Tuning a nanobody against Actin-binding Rho-activating protein

The target is Actin-binding Rho-activating protein: MRGKDAHAHIGKEMEELCLVIRNTGKKEQDGQVRITFKQLFDRYVTISNKLVGVLLRARKYGLVDFEGEMLWQGKDDSVVITLFEDKDYPGIS

The starting binder is a nanobody: QVQLVESGGGLVQPGGSLRLSCVASGFTVSTYRMNWFRQAPGKEREFVAGVYGASGRTYYADSVKGRFTVSRDDAKNTVYLQMNSLKPEDTGVYYCKRLSTYLTPSLWGQGTQVTVSS

Predicted starting complex, target first:
């Protein structure tokens, strides 16, 4: 085994999501980046309409976390999305 | 100052069970992504299981799903790996790893030997 985390292989959409969260969200004291669903959705208006699908997939791979089984615009605007940042393997970790 | 110490390894027959512990010092496990890896002789380390962040979501390699359970006791700052239905191919040194964050590098434990043999 390479000694790397299991999440080294990801798609372009998940890589883009992580970059957007990193660049737009708030870097917090615990070394994680956080952004509300509303803030991320507003940023994604100029990118694509697939945000929720990409978020759900990224959570499945352990790259982000958030509460709830689904995210609905309006209803879930205040839900916080957490990006798990990996210094050794930046982007998707 | 920060460290991870694995324990609970040993010799067990096929079909048996072991519970590994990873005790963390100098940081709080629930704020990190915590993984178990294993390394068989002559092979590279491979991912086994992980428990991540405040939510405690768990993740498993396909080869161990249904047989292994990763968990965390935040009061003891300890990560566990319950290994059931052990097979000879599960033999190896098992390592606990704290994954890196934006602010902190990754951290490996020293490992604990698991040997599954009749």
């Amino acid at each position: 085994m390479r000694g790397k985390d299991a999440h080294a292989h990801i798609g372009k959409e998940m890589e883009e999501l992580c970059l957007v969260i990193r660049n737009t969200g708030k870097k917090e004291q615990d070394g994680q980046v956080r952004i509300t669903f509303k803030q991320l959705f507003d940023r994604y208006v100029t990118i694509s309409n697939k945000l929720v699908g990409v978020l759900l997939r990224a959570r499945k791979y352990g790259l982000v976390d958030f509460e709830g089984e689904m995210l609905w615009q309006g209803k879930d605007d205040s839900v916080v999305i957490t990006l798990f940042e990996d210094k050794d393997y930046p982007g998707i970790s | 100052q920060v460290q991870l110490v694995e324990s609970g390894g040993g010799l067990v027959q096929p079909g048996g069970s072991l519970r590994l512990s990873c005790v963390a010092s100098g940081f709080t496990v629930s704020t990190y992504r915590m993984n178990w890896f294993r390394q068989a002789p002559g092979k590279e380390r491979e991912f086994v299981a992980g428990v991540y962040g405040a939510s405690g979501r768990t993740y498993y390699a396909d080869s161990v799903k249904g047989r292994f359970t990763v968990s965390r006791d935040d009061a003891k700052n300890t990560v566990y790996l319950q290994m059931n239905s052990l097979k000879p191919e599960d033999t190896g040194v098992y390592y606990c790893k704290r994954l890196s964050t934006y602010l902190t590098p990754s951290l490996w434990g020293q490992g604990t030997q698991v040997t599954v043999s009749s």

The site spans three stretches of the target: Lys27 to Gln32, Arg59 to Glu67, and an acid-rich loop from Phe84 to Ile92. Residues are numbered sequentially along each chain, not by an antibody scheme. Every structure and outcome here comes from computation, and none from experiment. Each trial changes the incumbent, the best binder so far.

Trial 1. How does p.Arg33His/p.Arg57Gln change binding?

Result: It sharply erodes predicted binding. Binder Arg33 and Arg57 form salt bridges with target Asp86 and Asp65, respectively. The variant cannot be placed reliably, perhaps because both replacements are shorter and largely uncharged.

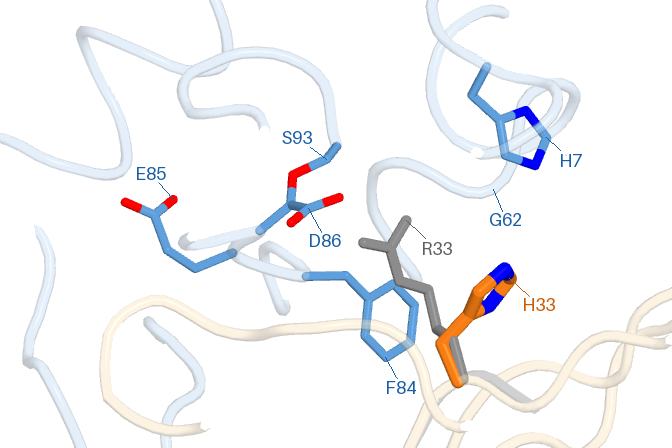
p.Arg33His overlaid on the incumbent's pose, with the old side chain gray, the new one orange, and target residues including Phe84 and Asp86 blue. In every panel, a dashed line is a polar contact in that particular model; the description keeps to bonds found in a majority of the models.

Trial 2. Would p.Tyr52Gln/p.Ser55Asn/p.Tyr59Ile/p.Leu103Pro make the complex more or less stable?

Result: Much less stable, by prediction. Both binder tyrosines rest against target Gly62, whose lack of a side chain lets rings approach closely. Losing them may be why no dependable arrangement emerges.

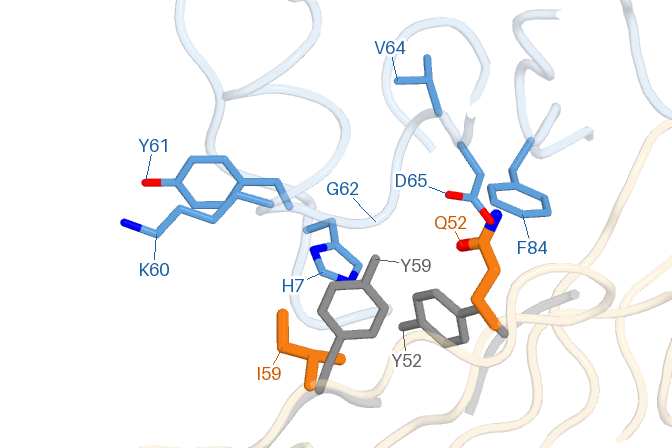
p.Tyr59Ile/p.Tyr52Gln overlaid on the incumbent's pose near target Gly62 and Phe84.

Trial 3. What does p.Arg33Asn/p.Gly53Leu/p.Ser100His/p.Thr104Ile do to affinity?

Result: It greatly lowers predicted affinity. Binder Arg33 and Ser100 hold target Asp86 through a salt bridge and a hydrogen bond. Replacing both plausibly releases the acidic loop, though the variant's contacts are uncertain.

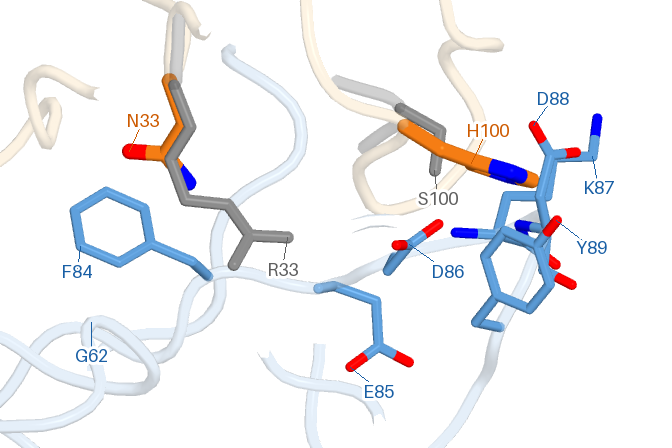
p.Ser100His/p.Arg33Asn overlaid on the incumbent's pose near target Asp86 and Asp88.

Trial 4. Is p.Thr31Asp/p.Ser100Arg/p.Thr101Gly/p.Tyr102Phe expected to keep, gain or lose binding?

Result: It is expected to lose a great deal. The hydroxyls of binder Ser100 and Tyr102, which hydrogen-bond to target Asp86 and Lys27, both disappear. No trustworthy structure shows what replaces those bonds.

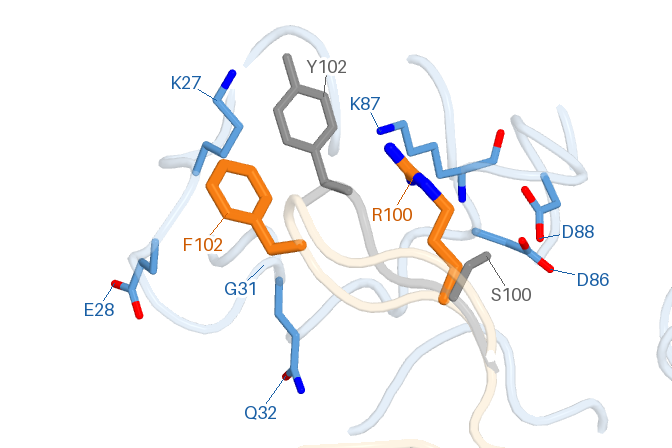
p.Tyr102Phe/p.Ser100Arg overlaid on the incumbent's pose near target Lys27 and Asp86.

Trial 5. Does p.Arg33Lys/p.Leu99Gly/p.Thr101Gly/p.Leu103Trp favour binding or disfavour it?

Result: It strongly favours predicted binding, and all four changes carry forward. Binder Lys33 trades arginine's salt bridge for hydrogen bonds to the backbone of target Asp86 and Asp88. Binder Trp103 lies against target Lys27, whereas leucine met target Gln29 and Gly31. The new glycines only graze the target but may let the CDR3 loop settle differently. Indeed the binder shifts, its Ala54 gaining a backbone hydrogen bond to target Asp65 as its Arg57 loses the salt bridge there. No single change can claim the credit.

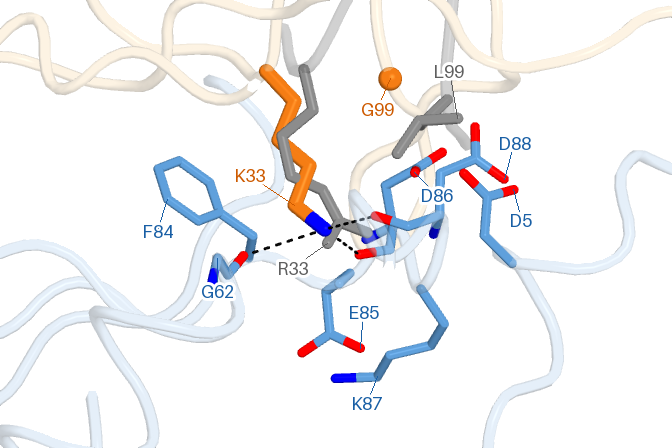
p.Arg33Lys/p.Leu99Gly beside target Phe84, Asp86 and Asp88.

Trial 6. Would p.Ser55Tyr/p.Gly99Asn/p.Thr104Asn/p.Ser106Phe bind more weakly or more strongly than the incumbent?

Result: Far more weakly, as modelled. Binder Tyr55 reaches target Phe66 and Glu67 but gives up serine's hydrogen bonds to target Asp65. That loss may outweigh the new contacts of binder Asn99 and Phe106 with target Asp86 and Asp88.

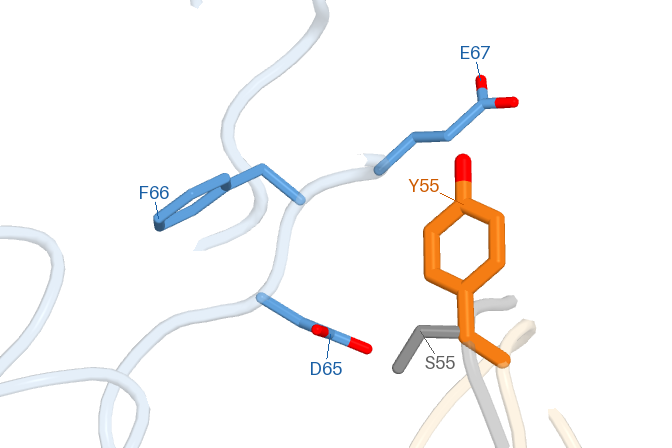
p.Ser55Tyr beside target Asp65, Phe66 and Glu67.

Trial 7. How does p.Ala54Leu/p.Ser100Ala/p.Gly101Gln/p.Tyr102Phe alter binding?

Result: It badly erodes predicted binding. Binder Leu54 and Phe102 preserve their backbone hydrogen bonds, and binder Gln101 adds packing. A likelier culprit is binder Ala100, which loses serine's hydrogen bonds to target Asp86.

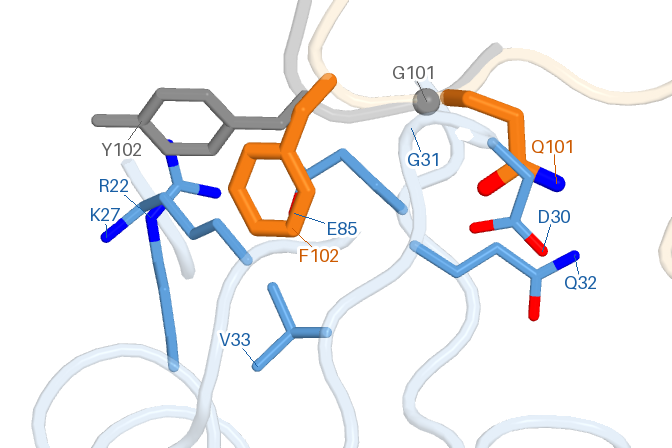
p.Tyr102Phe/p.Gly101Gln beside target Lys27, Gly31 and Gln32.

Trial 8. With p.Tyr32Ala/p.Ser55Thr, is the complex more or less stable?

Result: More stable in the prediction, so both changes join the incumbent. Binder Thr55 keeps serine's hydrogen bonds to target Asp65 and, with an extra methyl group, also nestles against target Asp65, Phe66 and Glu67. Binder Ala32 gives up tyrosine's contact with target Asp30. The added packing is a plausible cause, but either change could contribute.

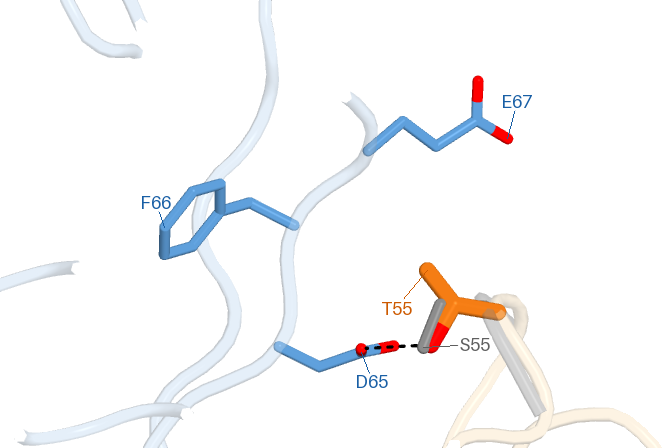
p.Ser55Thr beside target Asp65, Phe66 and Glu67.

Trial 9. What happens to affinity with p.Lys33Arg/p.Thr55Ser/p.Arg57Leu/p.Ser100Ile?

Result: Predicted affinity falls steeply. The variant's placement is unresolved, but binder Ile100 puts a greasy branch where serine hydrogen-bonds to target Asp86, probably a poor match for a carboxylate.

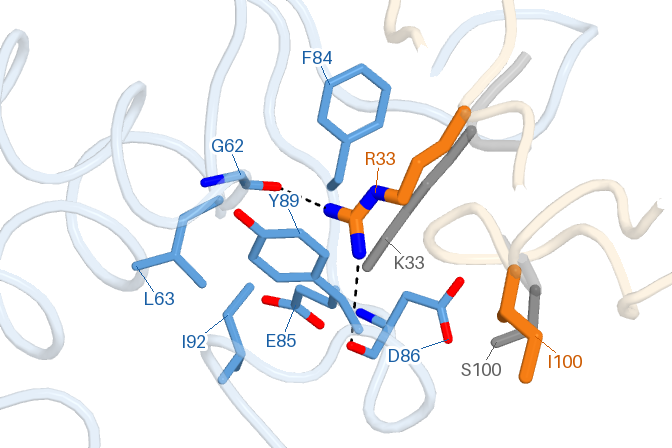
p.Lys33Arg/p.Ser100Ile beside target Phe84, Asp86 and Tyr89.

Trial 10. Should p.Tyr52Thr/p.Tyr59Glu/p.Ser100His/p.Tyr102Leu keep, gain or lose binding?

Result: A large loss is predicted. The binder tyrosines being replaced cover target Gly31, Gly62, Phe84 and Ile92. Stripping away so much aromatic surface may explain why no convincing complex forms.

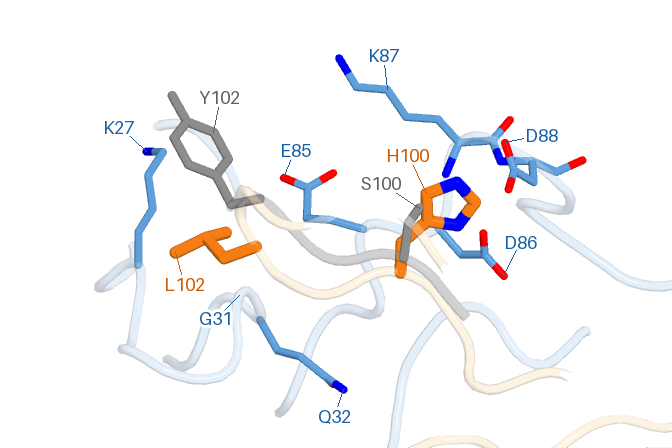
p.Tyr102Leu/p.Ser100His overlaid on the incumbent's pose near target Gly31 and Asp86.

Trial 11. Does p.Tyr52Asp/p.Lys97Ser/p.Gly99Asp/p.Gly101Tyr help binding or hinder it?

Result: It severely hinders predicted binding. Binder Lys97 forms salt bridges with target Asp86 and Asp88. Removing it while adding aspartates probably repels the acidic loop, though the new geometry is uncertain.

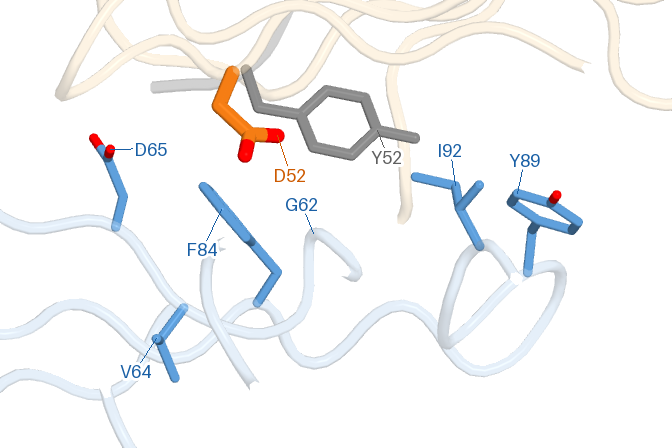
p.Tyr52Asp overlaid on the incumbent's pose near target Gly62, Phe84 and Ile92.

Trial 12. Would p.Thr55Val/p.Arg57Gln be a weaker or stronger binder?

Result: Much weaker, by prediction. Binder Val55 mimics threonine's shape but lacks the hydroxyl that bonds to target Asp65. Binder Gln57 removes a positive charge near target Arg59, seemingly a relief, yet the variant finds no reliable fit.

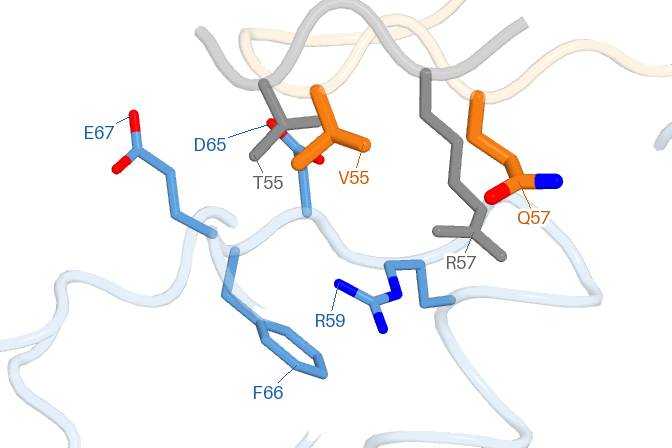
p.Thr55Val/p.Arg57Gln beside target Arg59 and Asp65.

Trial 13. What does p.Thr31Asn/p.Tyr52His/p.Arg57Asp/p.Gly101Gln do to affinity?

Result: It lowers computed affinity drastically. Binder His52 offers target Phe84 and Ile92 a smaller ring, and binder Asp57 might attract target Arg59 only to repel target Asp65. Without a dependable structure, both ideas are conjecture.

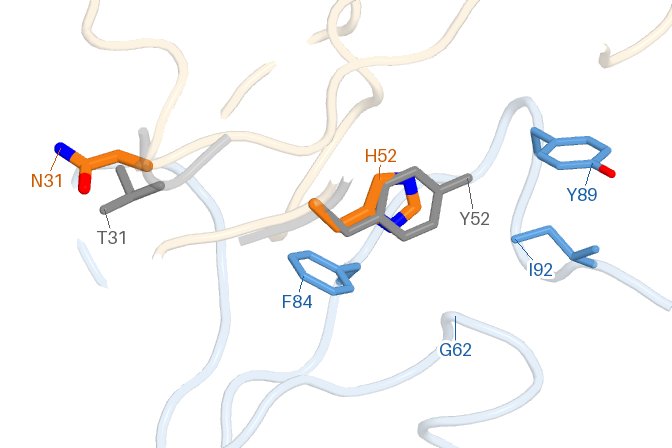
p.Tyr52His/p.Thr31Asn overlaid on the incumbent's pose, with target Phe84 and Ile92.

Trial 14. Is p.Lys33Arg/p.Thr55Ser likely to keep, gain or lose binding?

Result: It is predicted to lose binding. Binder Arg33 retains lysine's contacts and adds a hydrogen bond to the backbone of target Gly62. Binder Ser55 still bonds to target Asp65 but loses threonine's packing, again suggesting, without isolating it, that the methyl matters.

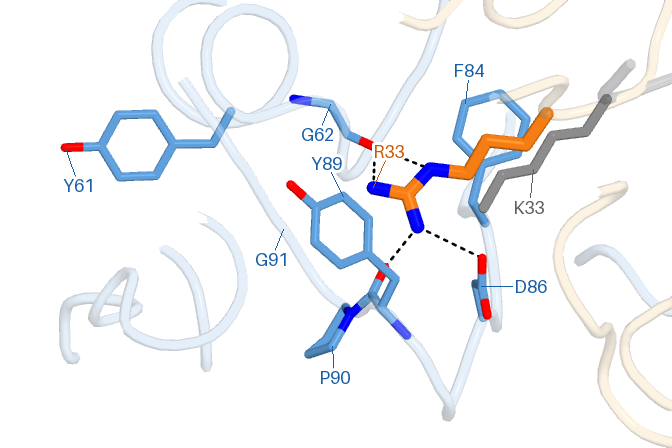
p.Lys33Arg beside target Gly62, Asp86 and Tyr89.

Trial 15. Does p.Gly53Leu/p.Arg57Tyr/p.Gly99His/p.Gly101Leu favour or disfavour binding?

Result: It heavily disfavours modelled binding. The binder's glycines skim the target near its Phe84, Asp86 and Gly31. Bulky replacements may crowd the interface or restrict the loops, and no clear docking arrangement emerges.

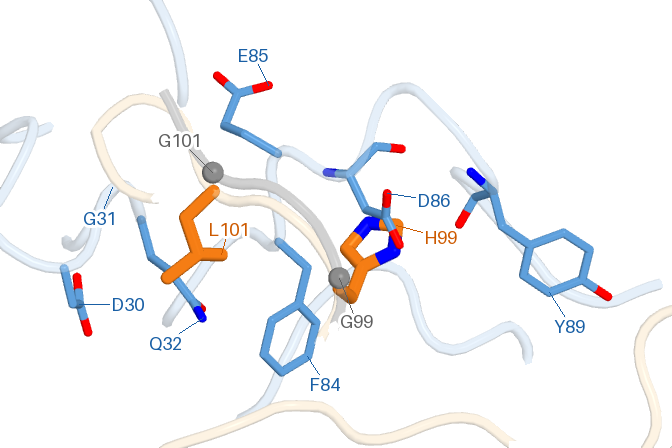
p.Gly101Leu/p.Gly99His overlaid on the incumbent's pose near target Gly31 and Asp86.

Trial 16. Would p.Tyr52Phe/p.Gly101Ala weaken or strengthen binding?

Result: It greatly weakens predicted binding. Binder Phe52 keeps target Gly62 and Phe84 but exchanges target Ile92 for Val64 and Asp65, while binder Ala101 presses on target Gly31. Elsewhere, binder Lys33 loses its salt bridge and binder Thr55 its hydrogen bonds. These knock-on losses may explain the cost, even though binder Arg57 regains its salt bridge.

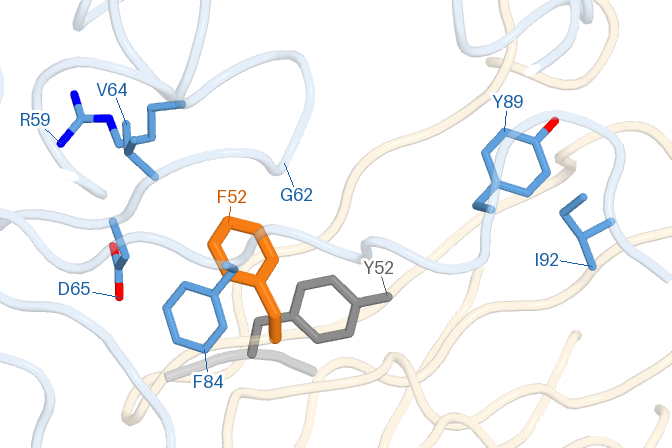
p.Tyr52Phe beside target Val64, Asp65, Phe84 and Ile92.

Trial 17. How does p.Tyr102Leu/p.Thr104Lys change binding?

Result: It sharply erodes computed binding. Binder Leu102 keeps the backbone hydrogen bond but loses the ring's packing against target Lys27 and Gly31, meeting target Arg22 instead. Binder Lys33 also loses its salt bridge. A new hydrogen bond from binder Lys104 to the backbone of target Gln29 apparently cannot compensate.

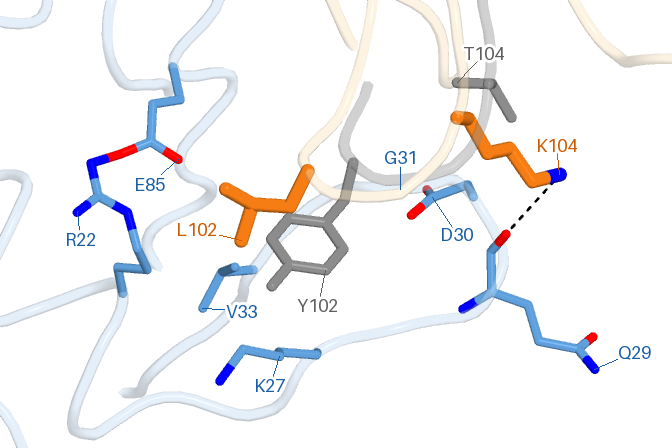
p.Tyr102Leu/p.Thr104Lys beside target Arg22, Lys27, Gln29 and Gly31.

Trial 18. Would p.Ala32Gln/p.Gly53Tyr/p.Thr55Arg/p.Gly99Asn leave the complex more or less stable?

Result: Far less stable, as predicted. Every replacement adds bulk, and binder Arg55 lacks the hydroxyl that engages target Asp65. Crowding may be why the variant cannot be positioned with confidence.

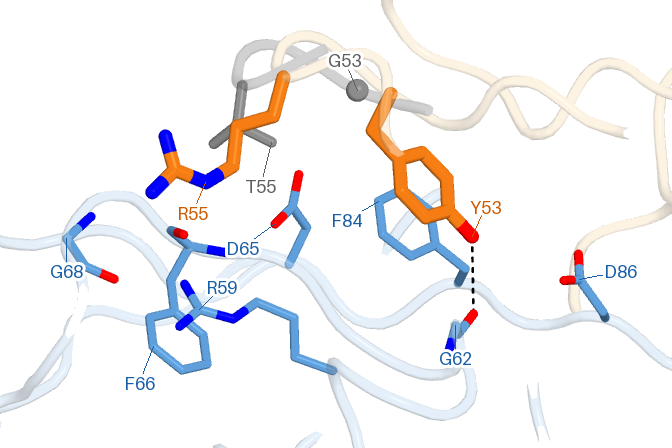
p.Thr55Arg/p.Gly53Tyr overlaid on the incumbent's pose near target Asp65 and Phe84.

The best design comes from trial 8 and carries p.Tyr32Ala/p.Arg33Lys/p.Ser55Thr/p.Leu99Gly/p.Thr101Gly/p.Leu103Trp. It is predicted to bind far better than the start, with moderate confidence in its interface.

Its sequence is: QVQLVESGGGLVQPGGSLRLSCVASGFTVSTAKMNWFRQAPGKEREFVAGVYGATGRTYYADSVKGRFTVSRDDAKNTVYLQMNSLKPEDTGVYYCKRGSGYWTPSLWGQGTQVTVSS

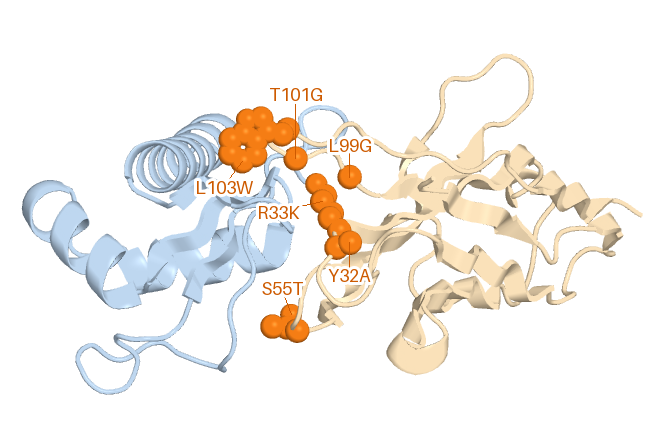
The final complex, with the target pale blue, the binder pale orange, and side chains that differ from the start as orange spheres.

What does this target want? Changes always come in groups here, so preferences at single positions are inferences. At the target's acidic loop, the predictions favour positive charge and a small hydrogen-bonding side chain: binder Lys33, Lys97 and Ser100 converge on target Asp86. Beside target Asp65 they favour binder Thr55, which combines a hydroxyl with compact packing.

They also favour aromatic cover. Binder Tyr52 and Tyr59 lie over target Gly62 and Ile92, and binder Tyr102 and Trp103 meet target Lys27. The binder's framework Phe37 and Phe47, never varied, rest against target Tyr89.

The predictions disfavour variants that add bulk at binder Gly53, Gly99 or Gly101, bring acids toward the target's aspartates, or discard the hydroxyls at binder positions 55 and 100 or the tyrosines at 52, 59 and 102. Even binder Arg57 seems worth keeping despite the like charge of target Arg59, since every variant that replaces it is predicted to fare far worse.